# Side-chain substitutions in a minibinder against a Lentilactobacillus DUF3450 protein

The target, a DUF3450 domain-containing protein from Lentilactobacillus: MDVKQVISDMISLGGLGGLATLIGTIWAIIHEHKKDERQDDEDRRKLDDWLIQKVKETSDDAMKNMQNKYQDLKADFDQLSKEKDQMQKQLGQQIALKEEENRSLRESNRRLKETNRALKQENNEYRSKYGMLNKGDL

The starting design, a 66-residue minibinder: MSMEAYKELAELYKQIGEKAYRLKKLIVKLEEQGHLSPEEDKEPDRLAKEIKELTQRVAKVYEEES

The two are predicted to dock like this:
């Protein structure tokens, strides 16, 4: 299997899952080549130069990709924070309106209870003074 | 997605980028100078492991928020 083809296939797959494996694989190859001077030839040096170029390219691409993801997440977070603030203001306004409606309904209920009590008292006074005309009139 | 998940993902992406950059610098230094200090020579394996762990944590955050 050609080392360049393997590395190229790993780069083509992309994504976060392969980053550590890709760079770790290139590290292992270059580290072994620097330790083994007896097999230092032109083809090995050309491969090492190509691997270094791929490390530079993939690391720069990874940094840019991570910065873009960071900026996208930050924008989403900032928008979510703004929406939360607007919702809190809207809920506060709705709470204030409901509290005013509640006060109005309590006052109306108080007035209706007073009216009902007064009508019951008046009705009882009529019954005490005049009696009921007929039992069936109720 | 929760506010905590957004903050965690942003921090994870930042750390992955920083560690990949450091790993690149060590590989370039080794190629140019032919050696690393004993301390530097241990960093690439540690960095690769840390990037792998951070990447797994990113996937877990997305799974928890799905």
């Amino acid at each position: 299997m050609d080392v360049k083809q393997v590395i190229s296939d790993m780069i083509s797959l992309g994504g976060l899952g392969g980053l550590a494996t890709l760079i770790g694989t290139i590290w292992a190859i270059i580290h072994e080549h620097k330790k083994d001077e007896r097999q230092d030839d032109e083809d090995r040096r050309k491969l090492d130069d190509w691997l270094i170029q791929k490390v530079k390219e993939t690391s720069d691409d990874a940094m840019k990709n991570m910065q873009n993801k960071y900026q996208d997440l930050k924008a989403d977070f900032d928008q979510l924070s703004k929406e939360k603030d607007q919702m809190q203001k809207q809920l506060g306004q709705q709470i204030a309106l409901k509290e005013e409606e509640n006060r109005s309904l309590r006052e109306s209920n108080r007035r209706l209870k007073e009216t009902n009590r007064a009508l019951k008292q008046e009705n009882n006074e009529y019954r005490s003074k005049y009696g009921m005309l007929n039992k069936g009139d109720l | 997605m929760s506010m905590e998940a957004y903050k965690e993902l942003a921090e994870l992406y930042k750390q992955i980028g920083e560690k990949a950059y450091r790993l690149k610098k060590l590989i370039v230094k080794l190629e140019e100078q032919g050696h690393l200090s004993p301390e530097e020579d241990k960093e690439p394996d540690r960095l690769a492991k840390e990037i792998k762990e951070l990447t797994q944590r990113v996937a877990k955050v997305y799974e928890e928020e799905s």

The site lay along the target's helices. The binder's first helix ran from target Phe77 and Leu80, past Tyr70 and Met63, to Ile23 and Trp27, while its second helix touched target His31, Trp27 and Leu16.

All structures and binding outcomes here were computed predictions, not measurements. Each candidate was built from and compared with the reference, meaning the best design up to that point.

## L23M

L23M weakened the modelled interaction. In the starting design, Leu23 on the binder's first helix rested against target Ile23; with methionine, the binder could not be placed reliably. A longer, more flexible chain may have fitted this spot poorly.

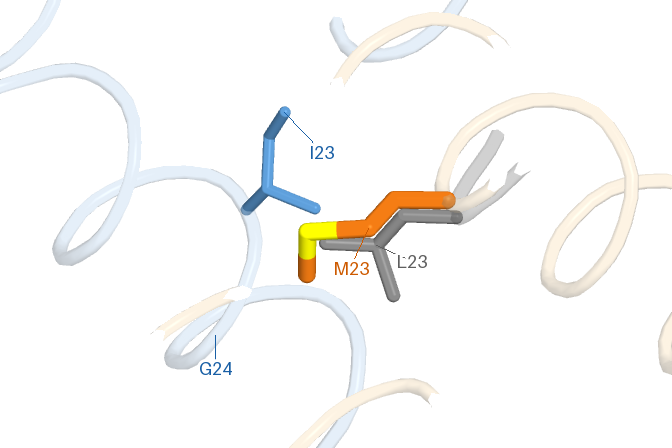
L23M, with the old side chain in gray, the new one in orange, and target Ile23 and Gly24 in blue. Only one of the repeated predictions is pictured each time, with dashes for its possible hydrogen bonds; the description keeps to bonds found in a majority of the models.

## A48F

With A48F, the modelled interaction also got weaker. Ala48 on the binder's second helix had only grazed target Ala20, and the candidate gave no dependable pose. Perhaps the helices approached too closely here to admit a ring.

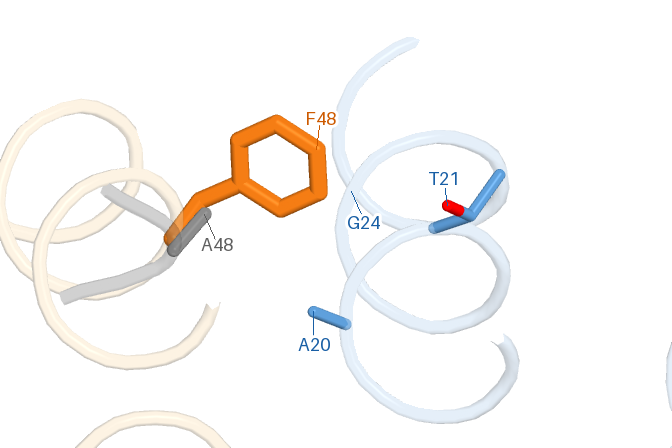
A48F beside target Ala20, Thr21 and Gly24.

## A20T

A20T made the modelled interaction much stronger, and this candidate became the reference. Ala20 on the binder's first helix had scarcely reached target Ser59, whereas threonine packed against target Leu19, Ser59 and Met63. Binder Asp41 also gained packing with target His31. The slightly larger side chain probably filled a gap, with a methyl and a hydroxyl suited to the partly nonpolar, partly polar surroundings.

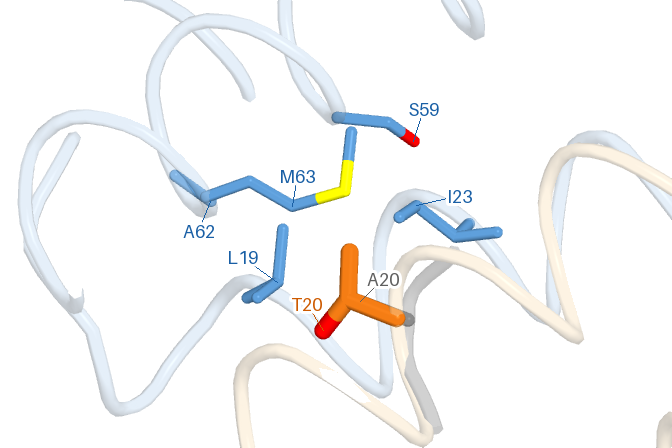
A20T among target Leu19, Ile23, Ser59, Ala62 and Met63.

## L30I

L30I left the modelled interaction far weaker. Near the end of the binder's first helix, Leu30 had contacted target Trp27, Ile30, His31 and Lys34, but its isomer yielded no trustworthy pose. Isoleucine branches next to the backbone, which may have been the wrong shape for this surface.

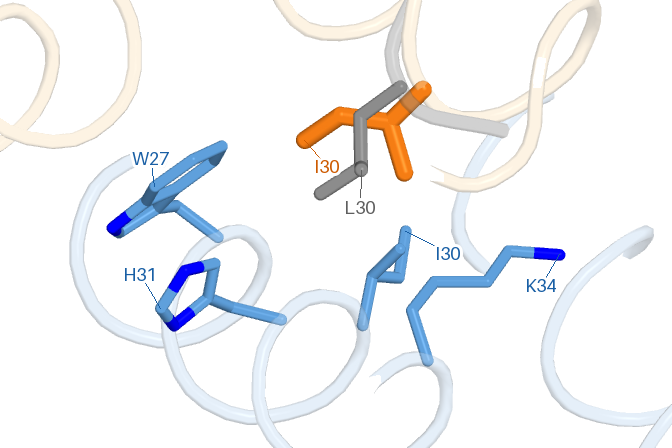
L30I laid onto the earlier design's pose, with target Trp27, Ile30, His31 and Lys34.

## L30E

The modelled interaction weakened sharply with L30E too. No reliable arrangement emerged to compare with leucine's contacts. A likely difficulty was putting a charged group, which prefers water, against nonpolar target Trp27 and Ile30, even with target Lys34 nearby.

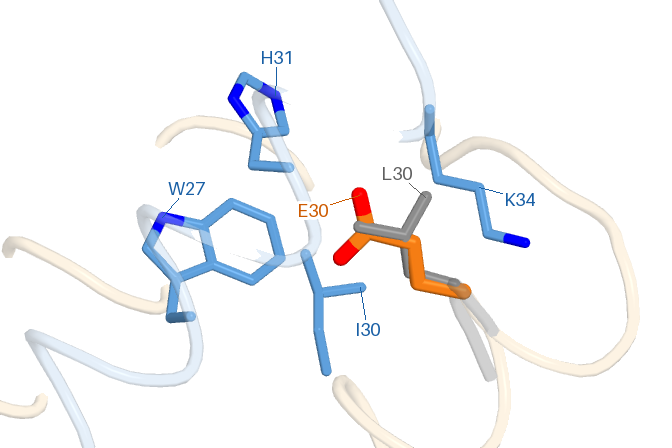
L30E laid onto the earlier design's pose, with target Trp27, Ile30, His31 and Lys34.

## P44G

P44G gave a weaker modelled interaction. Pro44 on the binder's second helix had leaned on target Trp27, while glycine made a backbone hydrogen bond to it instead. Packing changed elsewhere too: binder Thr20 traded target Ser59 for Ile23, and target Trp27 gained binder Leu23 but lost Leu30. The new contacts apparently could not replace proline's rigid, nonpolar ring.

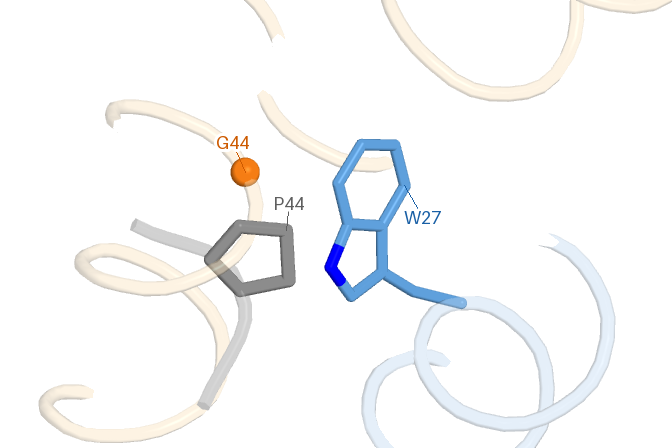
P44G next to target Trp27.

## D41E

D41E left the modelled interaction about the same and was not kept. Asp41 on the binder's second helix both packed against target His31 and hydrogen-bonded to it. The longer glutamate retained only the hydrogen bond, which may have been enough.

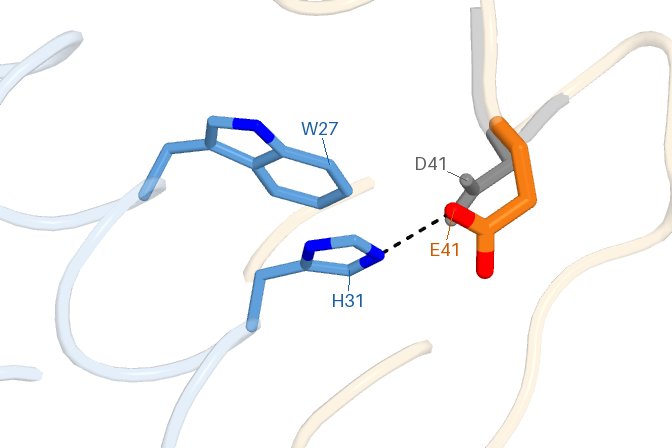
D41E with target Trp27 and His31.

## P44Y

P44Y weakened the modelled interaction greatly. Where proline had sat against target Trp27, tyrosine left the binder without a credible placement. Together with the glycine result, this suggested a space suited to a compact side chain.

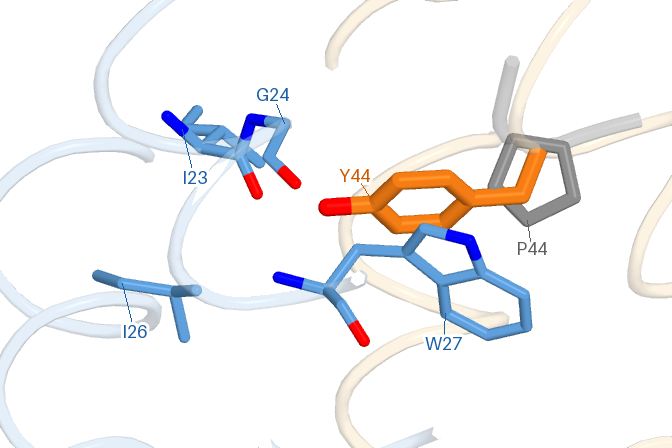
P44Y laid onto the earlier design's pose, with target Ile23, Gly24, Ile26 and Trp27.

## K24L

After K24L, the modelled interaction was far weaker. Lys24 on the binder's first helix had lain along target Val55, Lys56 and Ser59 and formed a salt bridge with target Asp60. The candidate's pose was uncertain, but leucine cannot pair with an acid, so losing that bridge was a plausible cause.

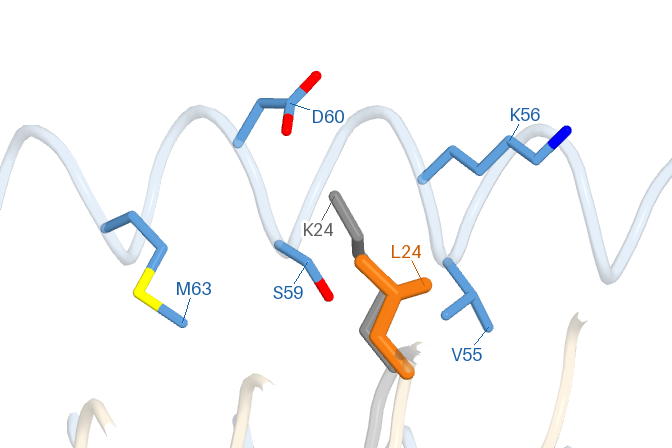
K24L among target Val55, Lys56, Ser59, Asp60 and Met63.

## L23V

L23V strengthened the modelled interaction and joined A20T in the reference. Like leucine, valine packed against target Ile23, so the differences lay nearby. Binder Lys24 gained packing with target Asp60, and binder Ile27 with target Ile52 and Lys56. Binder Glu31 no longer sat close to the like charge of target Asp49, although binder Leu30 lost touch with target Ile30 and His31. A shorter side chain may have let the helix settle better, consistent with the longer methionine faring poorly.

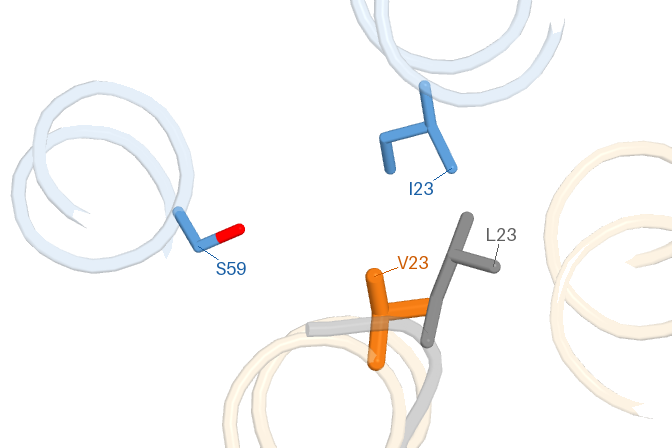
L23V with target Ile23 and Ser59.

## P44Y on A20T+L23V

Repeated on the new reference, P44Y again made the modelled interaction much weaker. Tyrosine kept proline's contact with target Trp27, packed against target Ile23 and hydrogen-bonded to that residue's backbone. However, the binder shifted, separating its Leu9 from target Leu73 and its Ala48 from target Ile23. Accommodating the ring seemed to cost the wider fit.

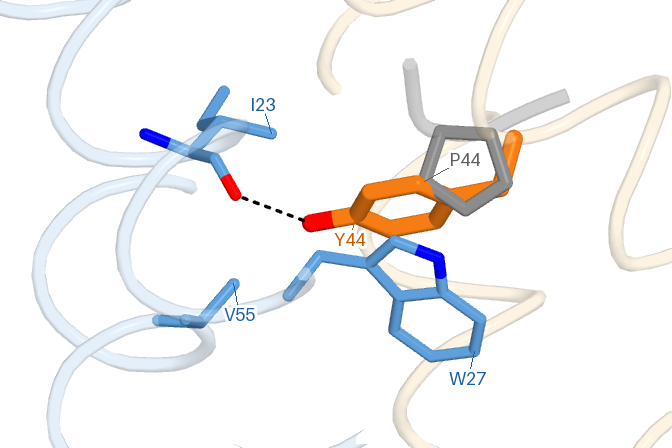
P44Y with target Ile23, Trp27 and Val55.

## A10M

The modelled interaction got stronger with A10M, which was carried forward. Ala10 on the binder's first helix had touched only target Tyr70; methionine also reached target Leu73, Lys74 and Phe77. Binder Lys14 gained contact with target Tyr70 as well. A long, pliable, nonpolar chain probably suited this largely hydrophobic patch, much of which lay beyond alanine's reach.

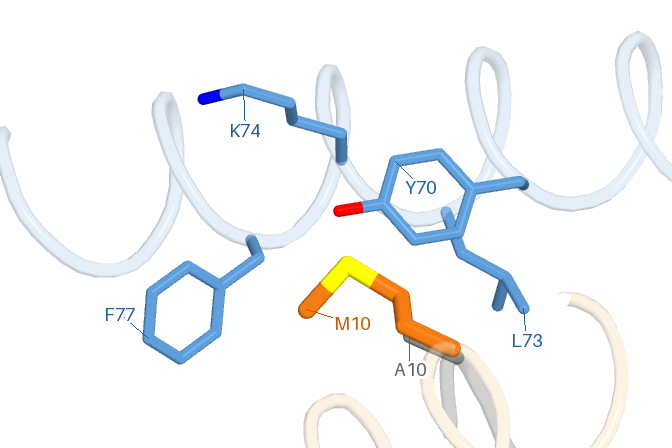
A10M among target Tyr70, Leu73, Lys74 and Phe77.

## Y21F

Y21F made no appreciable difference to the modelled interaction, so the reference stood. Either ring on the binder's first helix lay against target Met63, suggesting that tyrosine's hydroxyl contributed little.

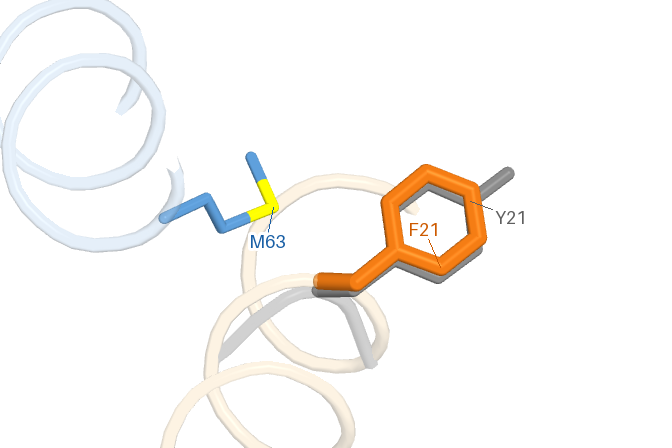
Y21F beside target Met63.

## L30Y

The modelled interaction held roughly steady with L30Y, and leucine stayed. In this reference, binder Leu30 packed only against target Trp27. Tyrosine added target Ile30 and Ile52, but among other changes, binder Ile27 lost target Ile52 and binder Ile51 lost target Leu19. Gains and losses may have cancelled. Like leucine, tyrosine is uncharged and unbranched next to the backbone, which could explain why it was tolerated.

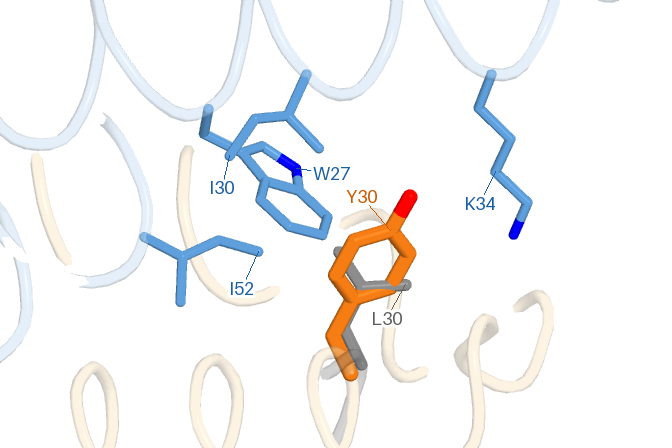
L30Y with target Trp27, Ile30, Lys34 and Ile52.

## D41T

D41T hardly changed the modelled interaction and was set aside. Binder Asp41 by now had a salt bridge to target Lys34 alongside its contacts with target His31. Threonine kept the His31 packing, gave up both polar links and made a backbone hydrogen bond to target Trp27. A negative charge thus appeared dispensable here.

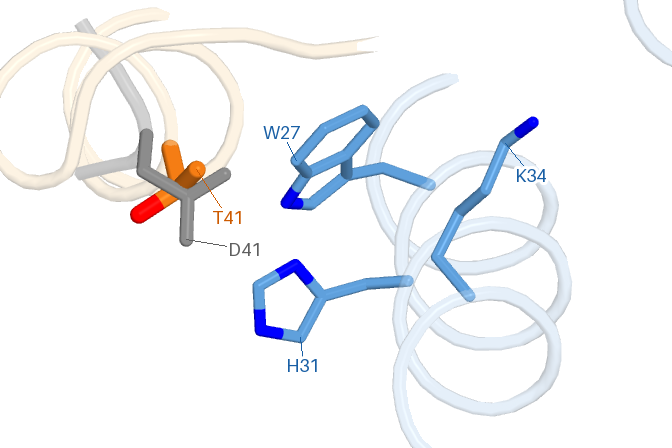
D41T with target Trp27, His31 and Lys34.

## D45I

With D45I, the modelled interaction was much as before, and the reference remained. Asp45 on the binder's second helix had just brushed target Trp27. Isoleucine packed against it, and binder Ala48 gained target Ala20. The contacts did not explain why this brought no benefit.

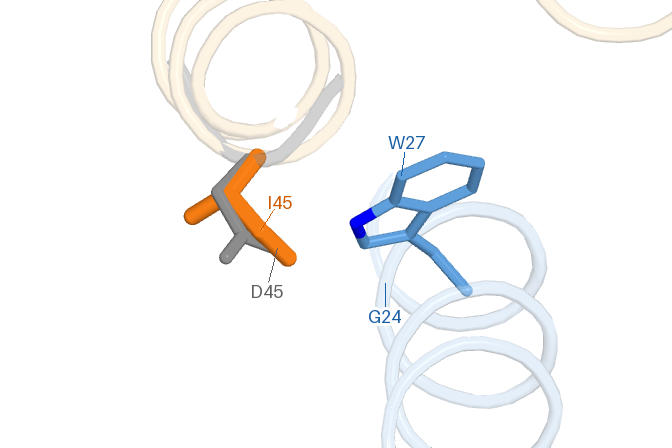
D45I near target Gly24 and Trp27.

## K52M

K52M produced a similar modelled interaction and was not adopted. On the binder's second helix, Lys52 had hardly met target Ala20, while methionine lay against target Gly17 and Ala20. Neighbouring binder Ile51 lost target Leu19, possibly offsetting the gain.

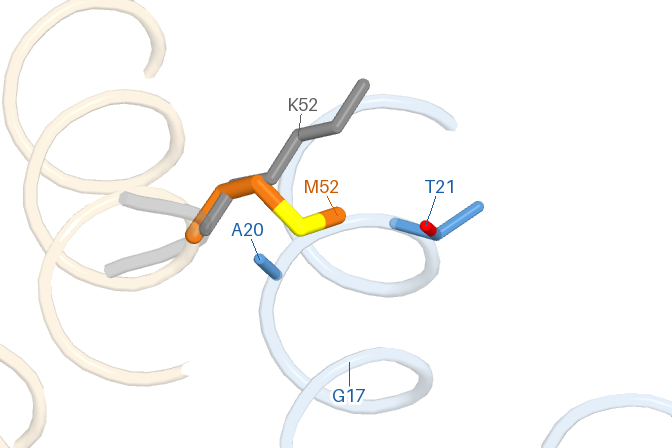
K52M with target Gly17, Ala20 and Thr21.

## M1L

M1L left the modelled interaction essentially unchanged, so methionine remained. At the binder's amino terminus, both side chains merely skimmed target Leu73 and Leu80, probably too lightly to matter.

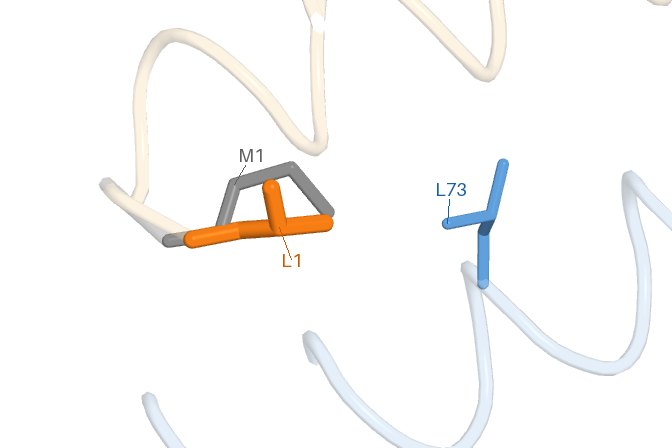
M1L near target Leu73.

## The final design: A10M+A20T+L23V

The best design overall carried A10M+A20T+L23V: MSMEAYKELMELYKQIGEKTYRVKKLIVKLEEQGHLSPEEDKEPDRLAKEIKELTQRVAKVYEEES

Its modelled interaction was far stronger than the starting design's, and its interface was predicted with confidence.

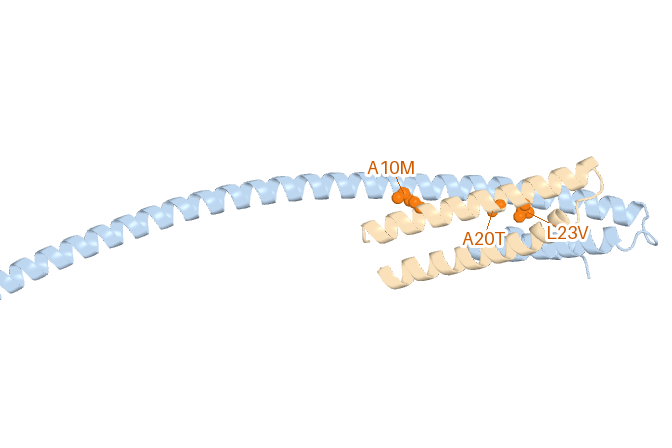
The whole final complex, with the target in pale blue, the binder in pale orange and the side chains that differ from the start as orange spheres.

## What this target wants from a binder

The predictions favored a closely fitted first helix, with each side chain sized to its place. That meant a long nonpolar residue at binder position 10 for the patch from target Tyr70 to Phe77, threonine at 20 against target Ser59 and Met63, and compact valine at 23 against target Ile23. They also favored keeping binder Lys24 opposite target Asp60. Around target Trp27, they preferred leucine or tyrosine at binder position 30 and proline at 44. Binder Met3, Tyr6, Tyr13 and Ile27 made broad contacts too, but were never varied.

The predictions argued against methionine at binder position 23, leucine at 24, isoleucine or glutamate at 30, glycine at 44, and bulky aromatic rings at 44 or 48. The substitutions tried at 1, 21, 41, 45 and 52 were tolerated without benefit. Extra local contacts alone did not ensure a stronger modelled interaction, which seemed to depend on preserving the fit along the rest of the helices.